# Fitting a minibinder to a strand and its flanking helices

How does a small protein grip a surface that mixes exposed backbone, greasy side chains and charges? Polar groups that give up water need new partners, while nonpolar ones need a matching shape. Our target, a tyrosine specific protein phosphatases domain-containing protein, poses this problem along a strand flanked by helices.

Here is the target: MGGAYLGALQLTGNFNTVVAGEFYRSGQLSPAQIADYVQTYGIKTIINLRGDNTGRAWYDAELVEANRLNVAHLNFGISARRELTATKAAELIALMKDAKKPILIHCQAGADRSGLASALYLAAIKNSAEAEAEAQLSIRYGHFSLPFIAEYAMDRTLKALEPSIGYSRSQSTPEAGEETASTRKKKLKH

Our starting minibinder has 89 residues: MKKRLRIKLSDDYVLYISKGGLTLLNVRFPGGSGRMITLSPKVLVEYLKDNGVSLKKVRKALKNAYKKTSSKRQKKTIKAVLKVIKKAL

Modelled complex:
Amino acid sequence: MGGAYLGALQLTGNFNTVVAGEFYRSGQLSPAQIADYVQTYGIKTIINLRGDNTGRAWYDAELVEANRLNVAHLNFGISARRELTATKAAELIALMKDAKKPILIHCQAGADRSGLASALYLAAIKNSAEAEAEAQLSIRYGHFSLPFIAEYAMDRTLKALEPSIGYSRSQSTPEAGEETASTRKKKLKH
Amino acid sequence: MKKRLRIKLSDDYVLYISKGGLTLLNVRFPGGSGRMITLSPKVLVEYLKDNGVSLKKVRKALKNAYKKTSSKRQKKTIKAVLKVIKKAL
């Protein structure tokens, strides 16, 4: 069951809507998939979480397609296996905030780095519920929230940023009942 | 020269022109994260406009860079960007 579902994600490039008309996530897309999704969803910006890979076939082809389609192509390379510092996460949030919508953000598998970026977009830019943001790091997209896997660094990043994005406790503007345990960091624990 | 031409466009943005195209660096990201790479003057100019960068200041910076570079390729690229800016102003 799980293996067949994960294989199906590969066929679509793991493309998913995060906020309709605003923000879409995926794994690495073929040139044909880039063209199809850009045209279908009106994508204006591609954010490449795999970073600058000049000379590699996938990267060079992606850049050619983005240029052909007149879509802004932004590189923001991060590792699925290491936590983002608060500074690096703030930079990613600022980039997503500044980018022309709709955005397509992608990594290789579309599960881990794309999941973290999507969670941060929902939490910090859309001010979505904590559970909605956390759901972006889930098995639905092929992300396994297992502490002994290196990719759990994405879950740890989101958890570590919880106070600065206001989920458990606001550091500058307390939510009503700021001492209430129900809204503290425990919502990001799995 | 085939070297990368560096042009400060605003407090937040630096443009590099090279054989590989146009690279826009946001200086708020000191590690070079978030840089845009494009072959399209239209994509570059639209991005700058959407992010509130004064196209009049960009034009001035590009005209100065045009005078200073001896590279035909760089001059041609700068002209292409200036043409797009003229239409957007």
């Amino acid at each position: 069951m799980g293996g067949a579902y994960l294989g199906a994600l590969q066929l679509t490039g793991n493309f998913n809507t995060v906020v309709a008309g605003e923000f879409y996530r995926s794994g690495q897309l073929s040139p044909a998939q880039i063209a199809d999704y850009v045209q279908t969803y009106g994508i204006k910006t591609i954010i490449n979480l795999r970073g600058d890979n000049t000379g590699r076939a996938w990267y060079d082809a992606e850049l050619v397609e983005a240029n052909r389609l007149n879509v802004a192509h932004l590189n923001f390379g991060i590792s699925a296996r290491r936590e983002l510092t608060a500074t690096k996460a703030a930079e990613l949030i600022a980039l997503m905030k500044d980018a022309k919508k709709p955005i397509l953000i992608h990594c290789q598998a579309g599960a881990d780095r794309s999941g973290l970026a999507s969670a941060l977009y929902l939490a910090a830019i859309k001010n979505s519920a904590e559970a909605e943001a956390e759901a972006q790091l889930s098995i639905r997209y092929g992300h396994f929230s297992l502490p002994f896997i290196a990719e759990y660094a994405m879950d740890r990043t989101l958890k570590a940023l919880e106070p600065s994005i206001g989920y458990s406790r606001s550091q500058s503007t307390p939510e009503a009942g700021e001492e209430t345990a129900s809204t503290r960091k425990k919502k990001l624990k799995h | 020269m085939k070297k990368r031409l560096r042009i400060k466009l605003s407090d937040d943005y630096v443009l590099y022109i090279s054989k590989g195209g146009l690279t826009l660096l946001n200086v708020r990201f000191p590690g070079g994260s978030g840089r845009m790479i494009t072959l399209s003057p239209k994509v570059l100019v639209e991005y700058l406009k959407d992010n509130g960068v004064s196209l009049k200041k960009v034009r001035k910076a590009l005209k100065n860079a045009y005078k200073k570079t001896s590279s035909k390729r760089q001059k041609k690229t700068i002209k292409a960007v200036l043409k797009v800016i003229k239409k957007a102003l």

All structures and outcomes here are computed predictions, and real binding may differ.

The binder's fourth strand pairs with the target's His73 and Asn75, while its loops and first helix reach the surrounding surface. Each trial mutates the best design so far, which we call the incumbent.

## Trial 1: Positions 28 and 29

We change arginine 28 to glutamine and phenylalanine 29 to isoleucine, for a large predicted loss. In the incumbent's loop, Arg28 forms a salt bridge with target Asp98, and Phe29 rests on the target's helical Glu91, Ala94 and Leu95. The variant has no reliable placement, and either the missing charge or the missing ring could be responsible.

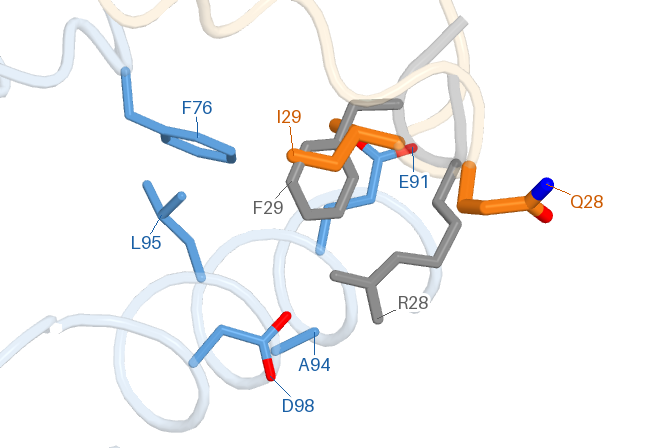
Arginine 28 to glutamine and phenylalanine 29 to isoleucine are overlaid on the incumbent's pose, with old side chains gray, new ones orange and target residues, including Leu95 and Asp98, blue. Only one of the repeated predictions is pictured each time, with dashes for its possible hydrogen bonds; the text counts only contacts that most of the models share.

## Trial 2: Position 47

Tyrosine 47 to isoleucine greatly underperforms in silico. From the binder's first helix, Tyr47 lies against target Leu74. The variant's docking is uncertain, but a shorter, branched side chain plausibly cannot span that gap, however hydrophobic it is.

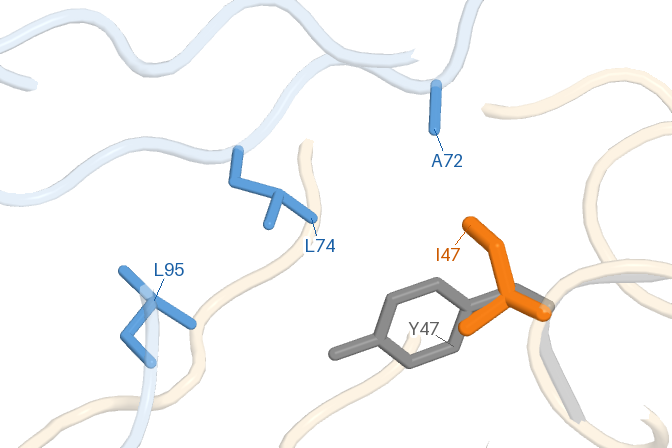
Tyrosine 47 to isoleucine is overlaid on the incumbent's pose near target Ala72, Leu74 and Leu95.

## Trial 3: Positions 28 and 39

Together, arginine 28 to glutamate and leucine 39 to valine are predicted to diminish binding sharply. The first puts a negative charge where the binder paired with target Asp98. The second shortens a loop residue that meets target Asn67 through packing and a backbone hydrogen bond. No dependable complex emerges, so charge repulsion is only a possible explanation.

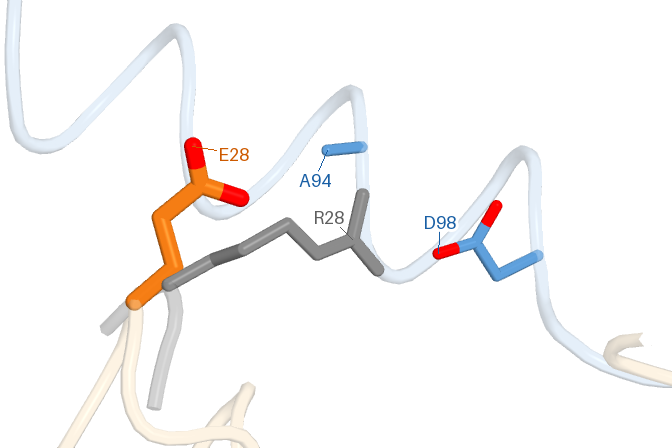
Arginine 28 to glutamate is overlaid on the incumbent's pose near target Ala94 and Asp98.

## Trial 4: Position 29

Phenylalanine 29 to tyrosine brings a large predicted loss. We have only added a hydroxyl to the ring covering target Glu91, Ala94 and Leu95, yet the binder's position becomes uncertain. Perhaps that patch offers the hydroxyl neither room nor a partner.

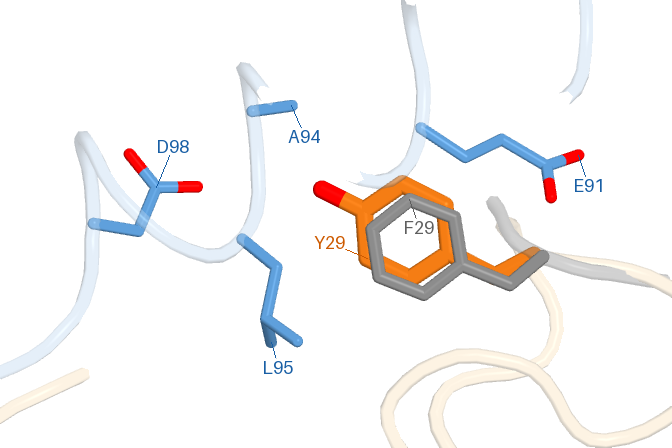
Phenylalanine 29 to tyrosine appears beside target Glu91, Ala94 and Leu95.

## Trial 5: Positions 29 and 35

Combining phenylalanine 29 to lysine with arginine 35 to methionine underperforms badly in silico. Lysine brings charge to the ring's site beside target Leu95, while methionine alters a strand residue whose backbone pairs with target Asn75. Neither has trustworthy new contacts, and we cannot separate their effects.

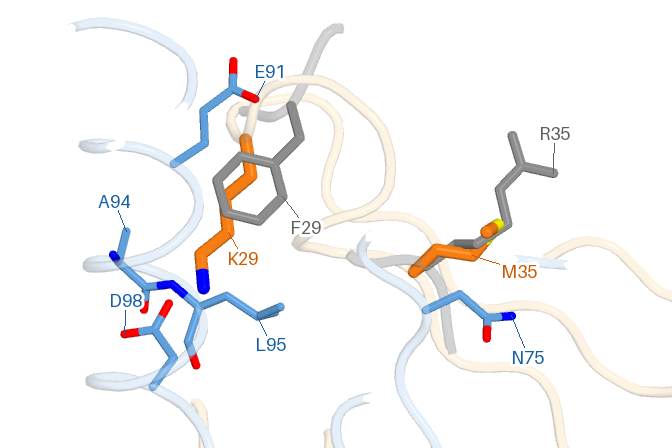
Phenylalanine 29 to lysine and arginine 35 to methionine are overlaid on the incumbent's pose near target Asn75 and Leu95.

## Trial 6: Positions 31 and 39

Glycine 31 to serine and leucine 39 to asparagine give a large predicted gain, and both loop mutations enter the new incumbent. Gly31 has no consistent partner, whereas Ser31 brushes target Lys88 and Glu91. Asn39 hydrogen-bonds to target Asn67, where leucine offered packing and a backbone bond.

Elsewhere, the binder's Ile37, Ser40 and Lys42 gain packing against target Asp52, Asn67 and Asn70, respectively. Ile37 loses its backbone bond to target His73, and binder Val43 leaves target Val71 and Ala72. Polar side chains may suit these polar neighbors, but neither mutation earns the credit alone.

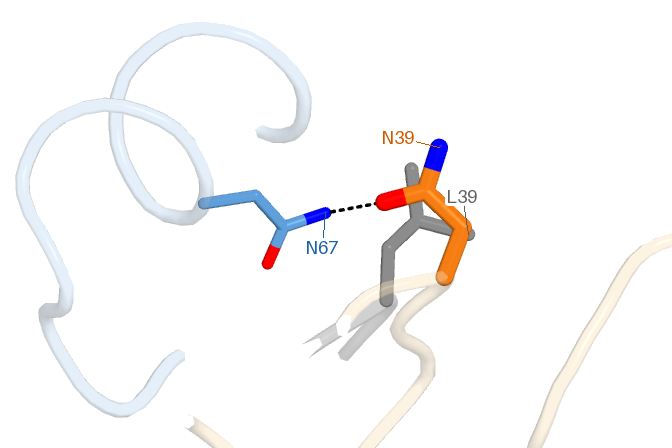
Leucine 39 to asparagine appears beside target Asn67.

## Trial 7: Positions 29 and 40

Next come phenylalanine 29 to aspartate and serine 40 to methionine, with a steep predicted loss. Aspartate replaces the ring with a negative charge near target Glu91, and methionine adds bulk where the binder's loop meets target Asn67. Either could explain why the variant finds no convincing placement.

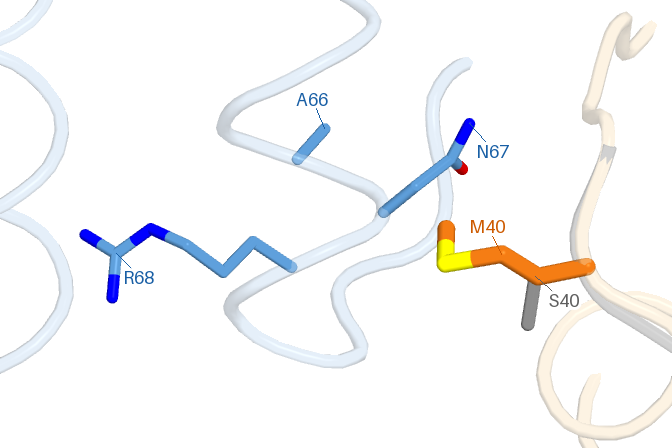
Serine 40 to methionine is overlaid on the incumbent's pose near target Ala66, Asn67 and Arg68.

## Trial 8: Position 35

Arginine 35 to isoleucine underperforms the incumbent in silico. Both residues make the same backbone hydrogen bond with target Asn75, so the contacts do not explain the difference.

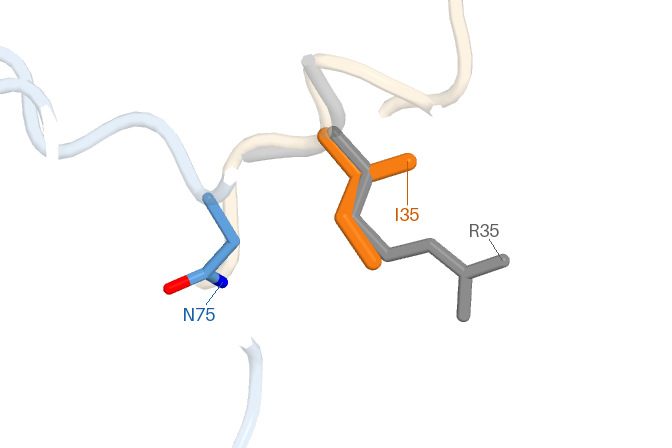
Arginine 35 to isoleucine appears beside target Asn75.

## Trial 9: Positions 35 and 47

Arginine 35 to tyrosine with tyrosine 47 to glutamate is predicted to diminish binding greatly. In the incumbent, Arg35 pairs with target Asn75, and Tyr47 covers target Ala72 and Leu74. The variant cannot be placed reliably. A carboxylate probably suits that nonpolar patch poorly, though both mutations may contribute.

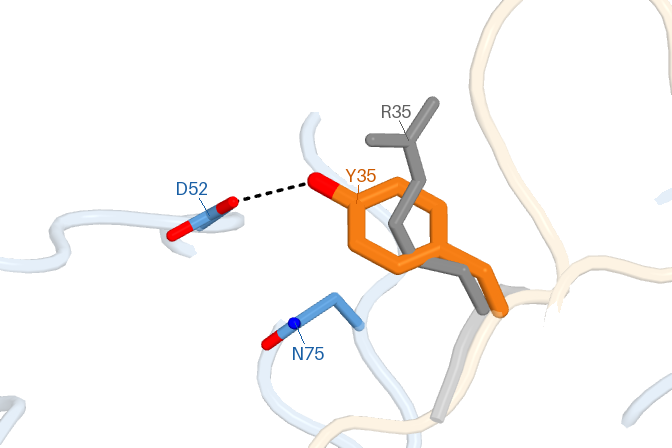
Arginine 35 to tyrosine appears with target Asp52 and Asn75.

## Trial 10: Positions 37 and 43

With isoleucine 37 to methionine and valine 43 to histidine, we see a large predicted loss. The incumbent's Ile37 leans from the strand onto target Asp52, and its Val43 from the helix onto target Asn70. Compact, branched side chains may fit better here, but the variant's geometry is too uncertain to tell.

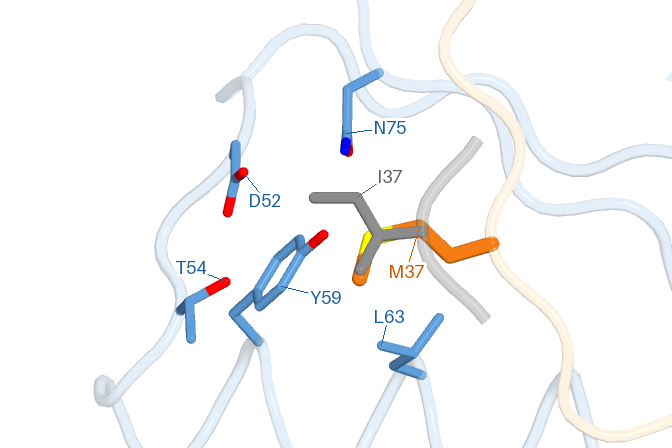
Isoleucine 37 to methionine appears with target Asp52, Tyr59 and Leu63.

## Trial 11: Position 34

Glycine 34 to tyrosine is predicted to diminish binding. The new ring touches target Leu74, Phe76 and Leu95, but glycine's backbone hydrogen bond to target Asn75 disappears. Binder Ser33 gains a hydrogen bond to the backbone of target Gly77, binder Arg35 gains packing and a salt bridge with target Asp52, and binder Met36 leaves target Ala72. Strand pairing may be worth more than the added contacts.

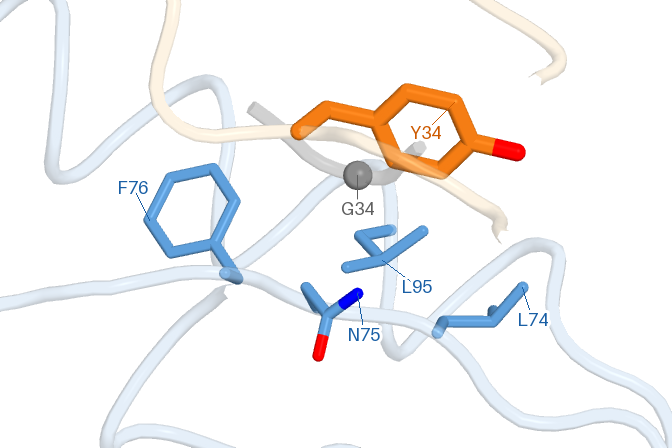
Glycine 34 to tyrosine appears with target Leu74, Asn75, Phe76 and Leu95.

## Trial 12: Positions 28 and 39

Arginine 28 to valine plus asparagine 39 to glycine heavily underperforms in silico. Valine loses the salt bridge to target Asp98, and glycine only grazes target Asn67. The binder shifts: its Arg35 now reaches target Leu95 and Asp98, and its Ile37 target Leu74. Meanwhile its Phe29 leaves target Ala94 and Leu95, and its Ser33 leaves target Phe76. The new contacts apparently fail to compensate.

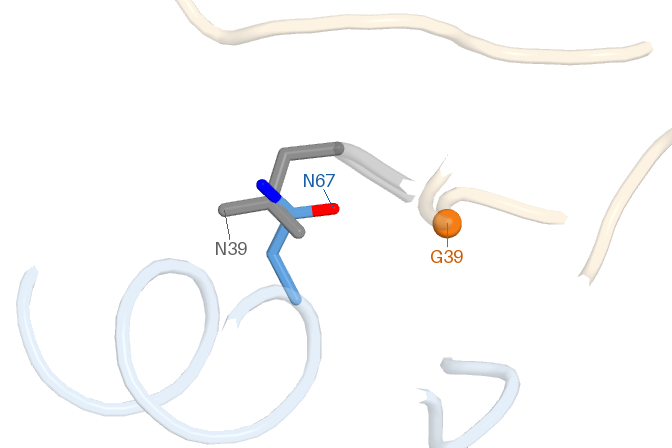
Asparagine 39 to glycine appears beside target Asn67, with the old binder overlaid on the new pose.

## Trial 13: Position 29

Phenylalanine 29 to tyrosine, now alongside Ser31 and Asn39, again gives a large predicted loss. Packing against target Glu91, Ala94 and Leu95 gives way to an unresolved complex. Seeing this in both backgrounds strengthens the inference that the hydroxyl fits poorly.

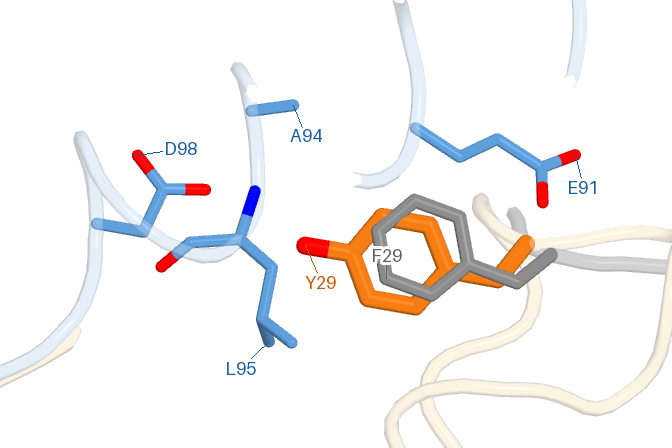
Phenylalanine 29 to tyrosine is shown with target Glu91, Ala94, Leu95 and Asp98.

## Trial 14: Position 43

Valine 43 to tyrosine underperforms by a wide margin in silico. Valine sits against Asn70 in a target loop, whereas tyrosine leaves no credible docking. A large ring may crowd the binder's helix away from the surface.

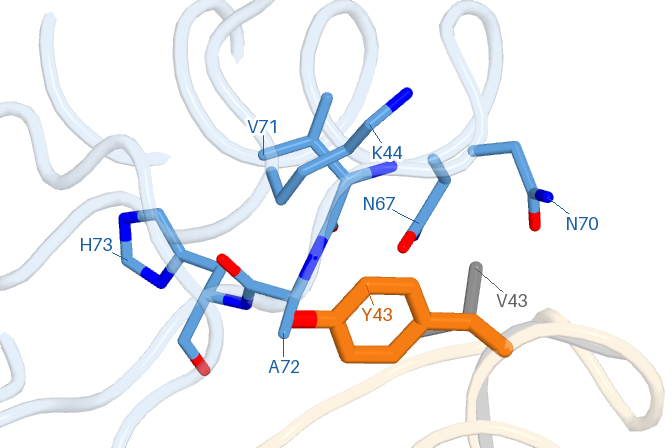
Valine 43 to tyrosine is overlaid on the incumbent's pose near target Asn70, Val71 and Ala72.

## Trial 15: Positions 35 and 40

We pair arginine 35 to methionine with serine 40 to tyrosine, and the predicted loss is large. The original residues meet target Asn75 through the backbone and target Asn67 through packing, respectively. The variant's contacts are unclear, so lost charge and added bulk both remain candidates.

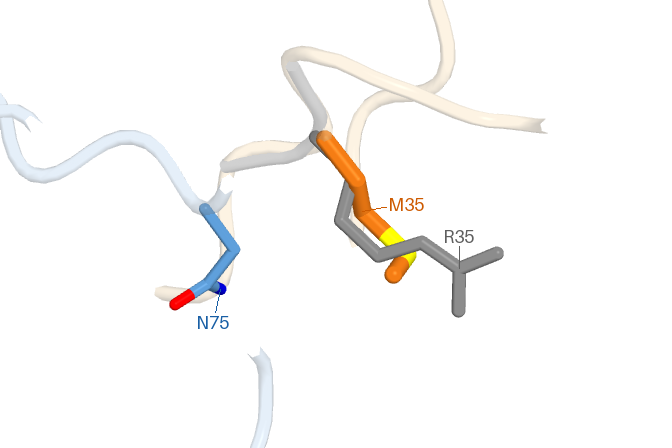
Arginine 35 to methionine appears beside target Asn75.

## Trial 16: Position 33

Serine 33 to glutamate is predicted to boost binding strongly, and the variant becomes the incumbent. This loop residue stays against target Phe76 but trades its hydrogen bond with target Lys88 for one with the backbone of target Gly77. Binder Ser31 settles against Lys88, while binder Asn39 loses a hydrogen bond to target Asn67 and binder Ser40 loses its packing there. Glutamate's longer reach plausibly lets its carboxylate accept a bond from the backbone amide, anchoring the loop.

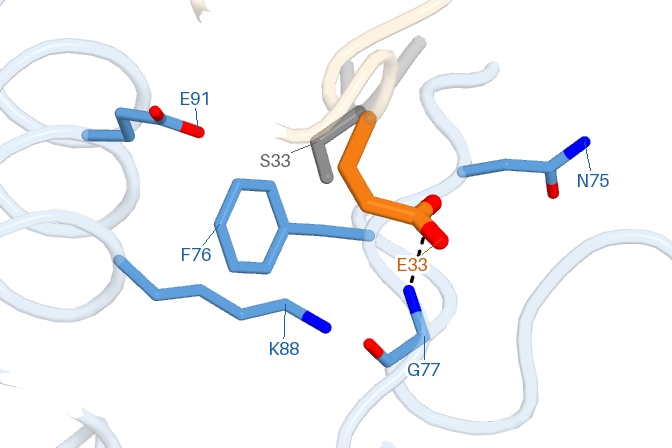
Serine 33 to glutamate appears with target Phe76, Gly77 and Lys88.

## What this target wants

The best design carries glycine 31 to serine, serine 33 to glutamate and leucine 39 to asparagine. It far outperforms the start in silico, with a confidently predicted interface.

Its sequence is: MKKRLRIKLSDDYVLYISKGGLTLLNVRFPSGEGRMITNSPKVLVEYLKDNGVSLKKVRKALKNAYKKTSSKRQKKTIKAVLKVIKKAL

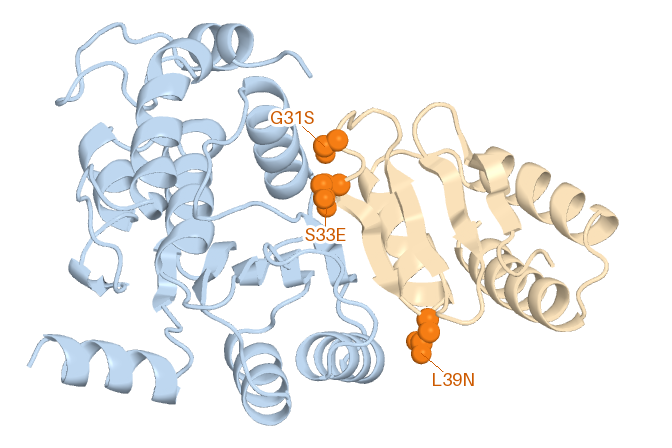
The final complex shows the target in pale blue and the binder in pale orange, with side chains that differ from the start as orange spheres.

The predictions favor a paired strand at the center. Binder Gly34 and Arg35 bond to the backbone of target Asn75, and binder Ile37 to that of target His73. The binder's Met36 and Ile37 add nonpolar packing against target Leu74 and Leu63, respectively.

Around this strand, they favor aromatic rings: Phe29 against the target's helix and Tyr47 against target Leu74. Compact Val43 fits beside target Asn70 and Ala72. Polar binder residues complete the interface, with Glu33 reaching target Gly77, Ser31 bonding to target Glu91, Thr38 and the Asn39 backbone bonding to target Asn67, and Asp50 pairing with target Lys100. The case for binder Arg28 is weaker, since it never changes alone and its salt bridge is absent from the final interface.

In the binder, the predictions argue against a hydroxyl on the ring at 29, and probably against charge there too. They also disfavor a bulky tyrosine at 34 or 43 and isoleucine at 35 or 47. Above all, they favor keeping the strand pairing and aromatic packing intact while giving the loops well-placed polar partners.